Q: How does a binder grip a mostly helical surface where leucine, valine and proline lie among charged and polar side chains?

A: In general, it must cover the greasy parts without stranding polar groups away from water or a partner. That is the problem at this site on a bacterial nucleotidyltransferase.

Q: The target sequence is: MENRLKYKIHQYADAVQNFEESLSIDFNKYPEVVIDSLKSGRVQKFKFCVELLWKTIKIYLWEINGIDSKSPKIVVKDFFNLDNCSVQEYEKLIEMLNDRNKLSHIYSKEQFEEIYNRVVQTLPVFLKVKKVLL

The starting binder, a nanobody, is: EVQLVESGGGLVQAGGSLRLSCVASGITDSLKYMAWYRQPPGNERDWVATIVLRAIQYADSVKGRFTVSRDNAKNTLYLQMNSLEPEDTATYYCWDLYDFIWGQGTLVTVSS

Predicted complex (target, then binder):
Amino acid sequence: MENRLKYKIHQYADAVQNFEESLSIDFNKYPEVVIDSLKSGRVQKFKFCVELLWKTIKIYLWEINGIDSKSPKIVVKDFFNLDNCSVQEYEKLIEMLNDRNKLSHIYSKEQFEEIYNRVVQTLPVFLKVKKVLL
Amino acid sequence: EVQLVESGGGLVQAGGSLRLSCVASGITDSLKYMAWYRQPPGNERDWVATIVLRAIQYADSVKGRFTVSRDNAKNTLYLQMNSLEPEDTATYYCWDLYDFIWGQGTLVTVSS
């Protein structure tokens, strides 16, 4: 495995671990203002994980398959088409990319909470992609 | 492989309570990444609750009435449903977010 790819996989794995640790915090004992900050932290870690996910897969596809995929959704589509994930995982990855983009346009707490509820569900997909890349 | 079996459904009057169980068999991740969904008659499955590690989320329609919990010693996920309404009538499914595995479902009917 090329040193460049190994380094990106390490960066990705570290980001996923940080996101996972954030989901191990029990909110039950905190006031609402602390909970709001912790949710924002989880969302920030999610955004970082998504950026590293597609950038790492891009390098993986180049090194392993000789494919130069130019955009995040094409990277994820090529990853799926080469049988690296299931259709359910692919659909979730596309949703995650869309949610990452939507986070730049949030104007209400309701919009934030809708995306946040999906963000919490994403950890297993990050873990599965990590397993494929290693 | 992982199998999920729901139980605890039945007929209950509005205002009543039920506790659903979802027993996991097979390996591994001991209910770390789970959700509850429900399918009202003639409708699509609707998200009810998620539990991922210590992060727990509820759909607005059930918040304050439903509580998810787990007992790792029994490999069981629970959904406590209080103040049931006729609109809660559905087949309830547990779902493994890691393996994308559904249980077979348990029917809850809430009568007025």

What kind of evidence is there?

A: All structures and binding outcomes here are computed predictions, not assay measurements. Residues are numbered sequentially along each chain, not by an antibody scheme. Each variant is made from the best design so far and compared with it.

Q: The binder's Y33, in CDR1, rests on target P124 and L127, and its F100, in CDR3, on target Q88 and E89. Would Y33G+F100Y be a stronger or weaker candidate?

A: Much weaker, by prediction. Y100 keeps both partners, but G33 only grazes target P124. Elsewhere, binder A55 and Y98 gain contacts, while W47 loses target N117 and T50 its hydrogen bond to target Q121. Removing the Y33 ring is the likelier cause, though the changes are not separated.

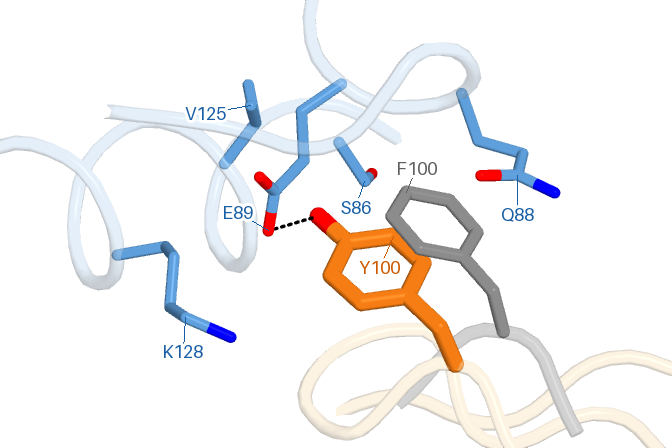
F100Y, with the old side chain gray, the new one orange, and target residues including Q88 and E89 blue. These views use one predicted model apiece and draw its polar contacts as dashes; only those that persist from model to model count as bonds in the text.

Q: Binder R54, in CDR2, touches target S24 and D26 and shares a backbone hydrogen bond with target L23. Binder Y98, in CDR3, lies against target P124 and K128. Does R54T+Y98H bind more tightly or more loosely?

A: More loosely, in the model. H98 keeps the tyrosine's contacts, whereas T54 gives up the arginine's and hydrogen-bonds to the backbone of target S24. Losing the bond to L23 may matter, but either change could be responsible.

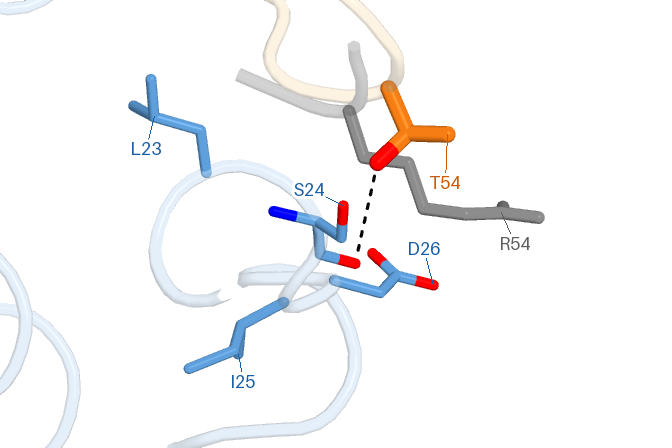
R54T beside target L23, S24 and D26.

Q: Binder L53, in CDR2, nestles against target E20, L23 and L123. Is L53F a weaker or stronger partner?

A: Far weaker, the prediction suggests. Phenylalanine meets the same residues, so the contacts do not explain the drop. Perhaps a broad, flat ring fits poorly where a branched side chain sits well.

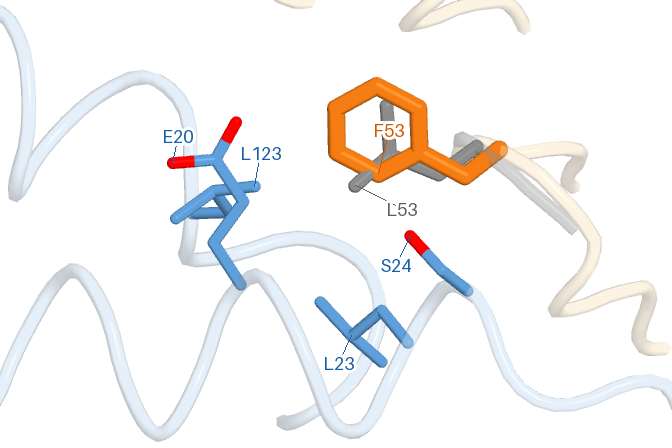
L53F among target E20, L23, S24 and L123.

Q: F100A removes the binder ring that leans on target Q88 and E89. Which bin does it belong in: stronger, weaker or no change?

A: A much weaker predicted binder. A100 makes no lasting contact, and a new one between binder L97 and target P124 does not compensate. Alanine is probably too short to reach the carbon stretches of those polar side chains.

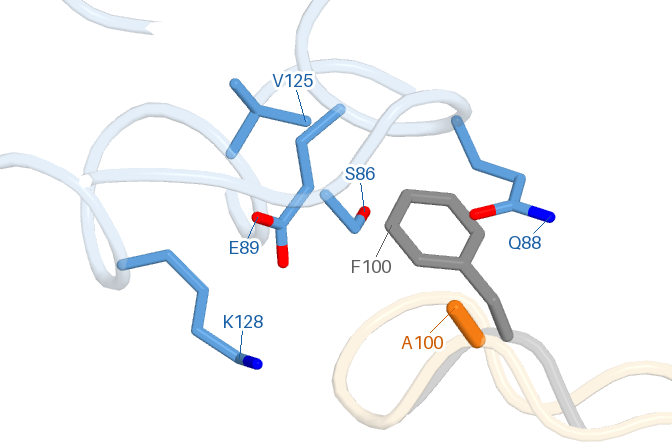
F100A near target Q88, E89 and K128.

Q: Binder A55, in CDR2, touches target L23 and hydrogen-bonds to it, backbone to backbone. Would A55G+F100L, which also replaces the ring on target Q88 and E89, be a stronger or weaker candidate?

A: Far weaker, as computed. The model cannot place this variant reliably, so there are no contacts to interpret. Glycine might loosen the loop, or leucine might fit badly.

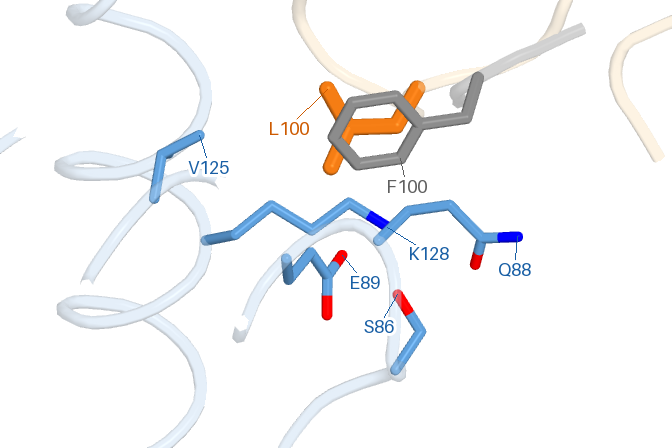
F100L with target Q88, E89 and V125.

Q: Binder T50, in CDR2, touches and hydrogen-bonds to target Q121. Does T50Y hold the target more tightly or more loosely?

A: Much more loosely, by prediction. Y50 still touches Q121, but the hydrogen bond goes, as does the contact between binder framework residue W47 and target N117. The bulky ring plausibly carries its hydroxyl too far out and disturbs neighboring packing.

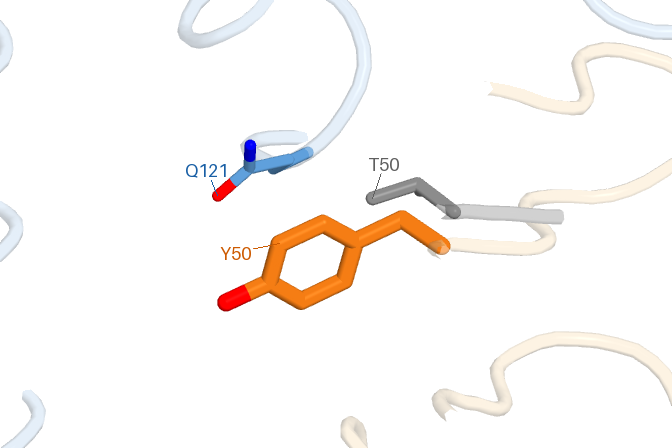
T50Y next to target Q121.

Q: L53S puts a small polar residue where the binder's leucine meets target E20, L23 and L123. Is it a weaker or stronger partner?

A: Far weaker, the model indicates. S53 merely brushes target E20 and S24. Binder R54 loses its backbone bond to target L23 and its contact with D26, and binder T50 stops packing against target Q121. The leucine may both cover greasy surface and hold the loop in position.

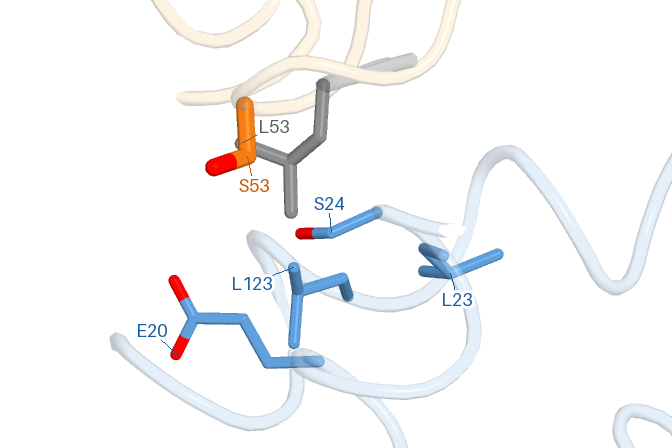
L53S with target E20, L23, S24 and L123.

Q: R54A trims the binder arginine lying along target S24 and D26. Is that stronger, weaker or no change?

A: Stronger, as predicted, and it replaces the starting sequence as the best design so far. A54 keeps the backbone bond to target L23 and still touches S24, though not D26; binder T50 loses its packing on target Q121. No new contact explains the gain. Possibly the backbone does the useful work, and arginine is awkward to accommodate.

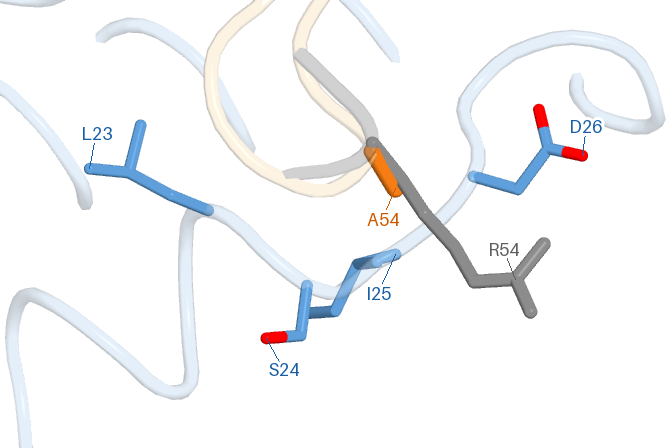
R54A alongside target L23, S24 and D26.

Q: With R54A carried forward, F100M swaps the binder ring on target Q88 and E89 for a flexible chain. Would it be a stronger or weaker candidate?

A: Neither; it is predicted to be about equivalent, so F100 stays. M100 reaches the same partners, and binder T50 packs against target Q121 again. Given the alanine result, nonpolar reach seems to matter more than aromaticity.

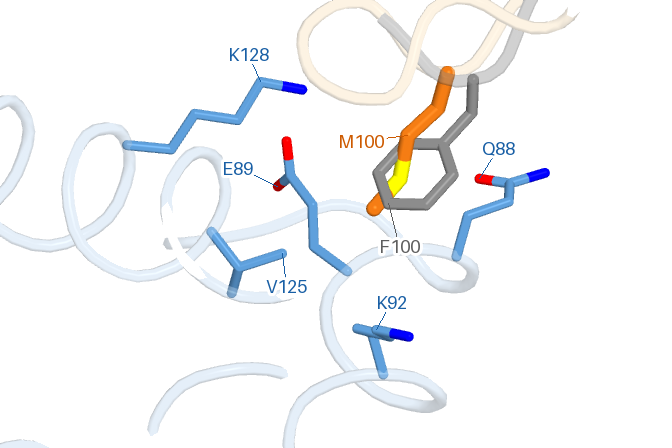
F100M near target Q88, E89 and K92.

Q: Y33V shortens the binder side chain spanning target P124 and L127. Is binding tighter or looser?

A: Much looser, in the prediction. V33 retains P124 but misses L127. Being hydrophobic is apparently not enough; tyrosine's length and broad face probably let it cover both.

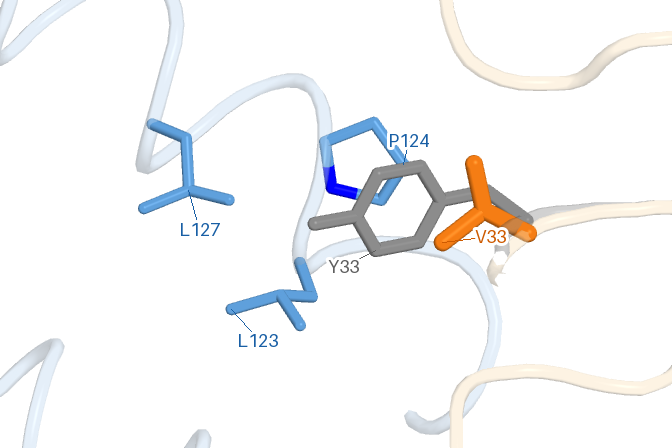
Y33V facing target L123, P124 and L127.

Q: L53A leaves just a methyl group where the binder contacts target E20, L23 and L123. Is this a weaker or stronger partner?

A: Far weaker, as modelled. A53 only skims target L23 and S24, although binder Q57 picks up target N117. With small polar, small nonpolar and aromatic replacements all faring badly, this spot appears to favor leucine's size and shape.

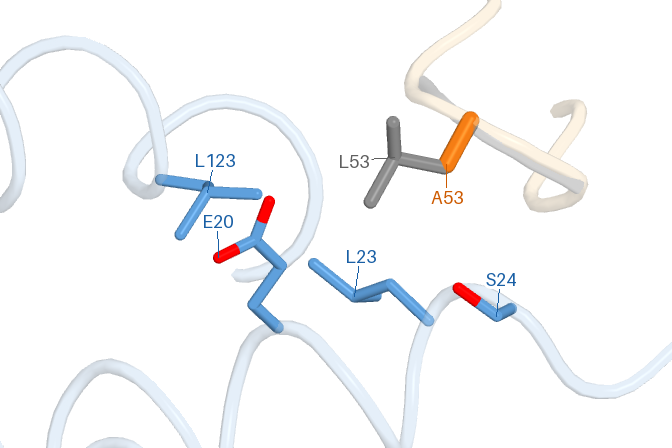
L53A amid target E20, L23, S24 and L123.

Q: Neither the binder's D29, in CDR1, nor its I56, in CDR2, touches the target consistently. Where does D29H+I56K fall: stronger, weaker or no change?

A: Stronger, by computation, and both changes join R54A in the best design so far. Neither new residue makes a stable contact, but binder T50 now packs against target Q121, and binder A54 against target D26. A more positive binder may suit the site's acidic residues, or the loops may settle differently. Neither change can be credited alone.

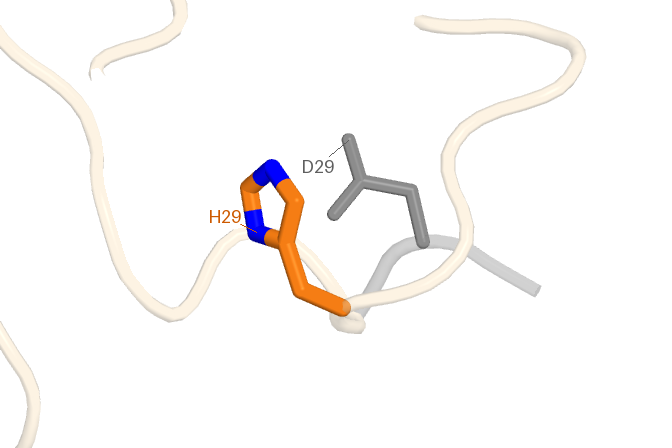
D29H, with no target residue close enough to be drawn.

Q: Binder Y98 lies on target P124 and K128, with a backbone hydrogen bond to the latter. Would Y98N be a stronger or weaker candidate?

A: Weaker, the prediction suggests. N98 keeps P124 but loses both interactions with K128. The ring probably offers lysine's carbon chain a surface that a short amide cannot.

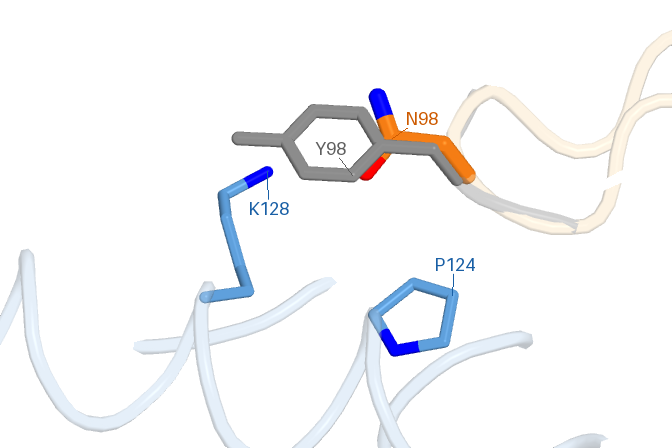
Y98N beside target P124 and K128.

Q: Binder Q57, in CDR2, currently touches target Y116 and V120. Does Q57T bind more tightly or more loosely?

A: More tightly, in the model, so Q57T is carried forward too. T57 keeps both contacts and adds target N117. Glutamine also reaches N117 in some earlier designs, so the benefit may lie in a compact, branched side chain that packs with less loss of freedom.

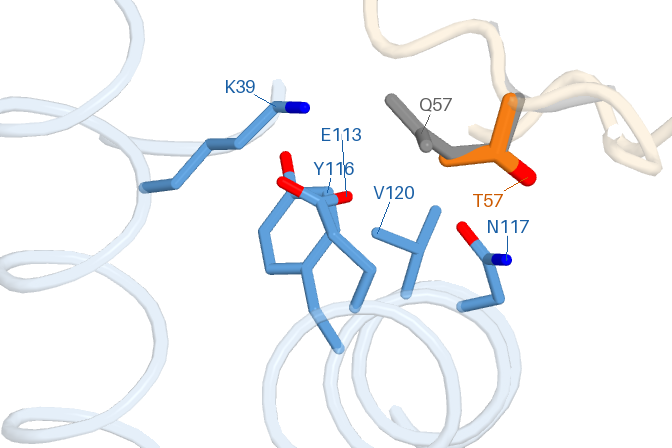
Q57T near target Y116, N117 and V120.

Q: Binder Y58, in CDR2, only brushes target N117. Is Y58D a weaker or stronger partner?

A: Apparently neither, as computed, and Y58 stays. D58 makes the same glancing contact. Such tolerance of very different chemistry suggests a position at the margin of the interface.

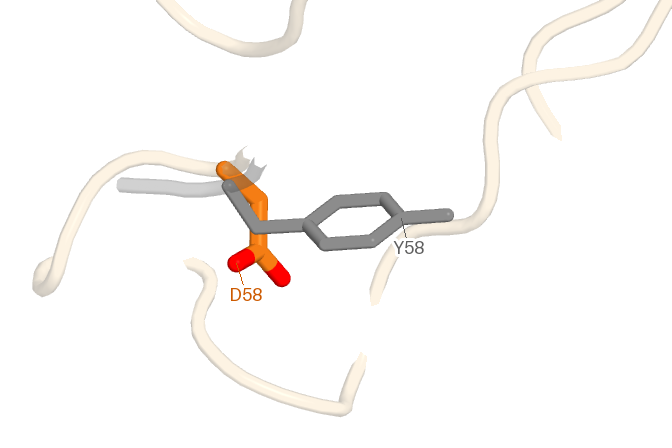
Y58D, with no target residue near enough to appear.

Q: Binder A54 and A55 both form backbone bonds with target L23; the first also touches target S24 and D26, and the second rests on L23. Which bin fits A54N+A55D: stronger, weaker or no change?

A: A much weaker predicted binder. Both backbone bonds survive, N54 adds a hydrogen bond to the backbone of target S24, and D55 forms a salt bridge with target R42. However, N54 misses target D26, binder V52 loses target V120, and binder T57 loses target Y116. The new polar bonds may not repay the lost packing and the cost of shedding water, though the blame cannot be divided between the changes.

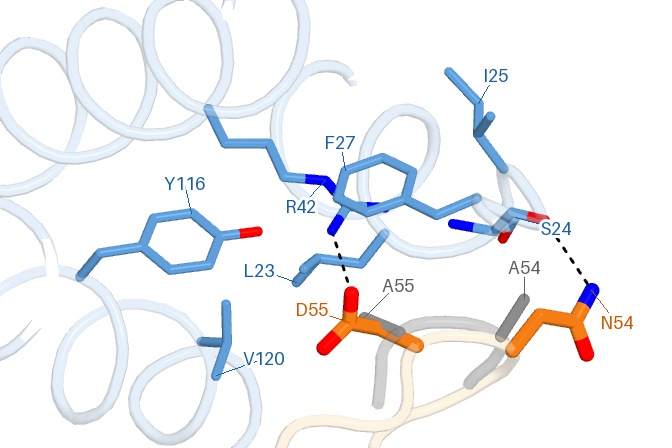
A54N+A55D with target L23, S24, R42, Y116 and V120.

Q: A54K puts a long, positive side chain where the binder's alanine touches target S24 and D26. Would it be a stronger or weaker candidate?

A: Neither; predicted binding is about the same, so A54 stays. K54 keeps those contacts and the backbone bond to target L23, with no salt bridge to D26. Length or positive charge alone therefore seems not to explain arginine's poorer showing.

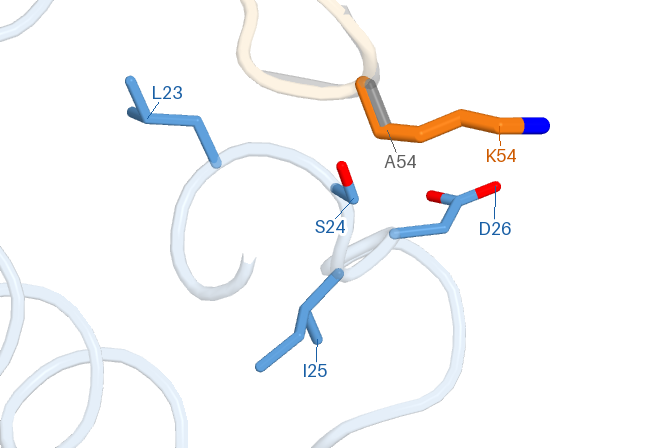
A54K next to target L23, S24 and D26.

Q: Which design is best overall?

A: D29H+R54A+I56K+Q57T, which is predicted to bind far better than the start and has a confidently modelled interface.

Its sequence is: EVQLVESGGGLVQAGGSLRLSCVASGITHSLKYMAWYRQPPGNERDWVATIVLAAKTYADSVKGRFTVSRDNAKNTLYLQMNSLEPEDTATYYCWDLYDFIWGQGTLVTVSS

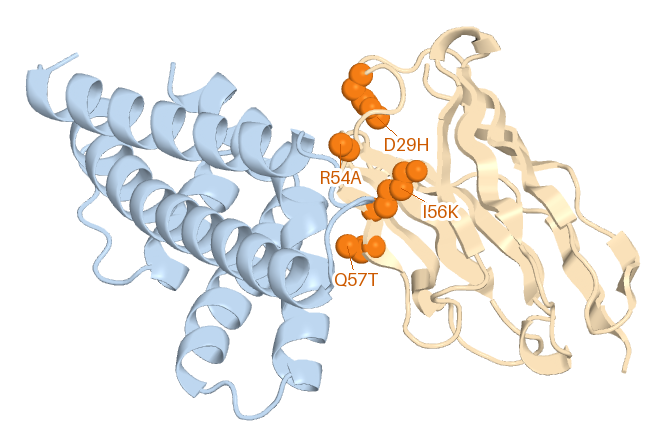
The whole final complex, with the target pale blue, the binder pale orange, and the side chains of D29H+R54A+I56K+Q57T as orange spheres.

Q: What does this target want from a binder?

A: The predictions favor closely fitted nonpolar packing. That means leucine at binder position 53 against target E20, L23 and L123, tyrosine at 33 across target P124 and L127, and phenylalanine or methionine at 100 against target Q88 and E89. Tyrosine is favored at 98, where it covers target P124 and K128 and, in the final design, hydrogen-bonds to target K131. Binder W47, V52 and L97 also contribute contacts, but no variant changes them.

In CDR2, they favor threonine at 50 for its hydrogen bond to target Q121, threonine at 57 against target Y116, N117 and V120, and alanines at 54 and 55 whose backbones bond to target L23, with lysine tolerated at 54. Outside the direct contacts, binder H29 and K56 are favored as a pair.

They argue against shrinking binder positions 33, 53, 98 or 100 to small residues, putting rings at 50 or 53, and trading existing packing for extra polar bonds at 54 and 55.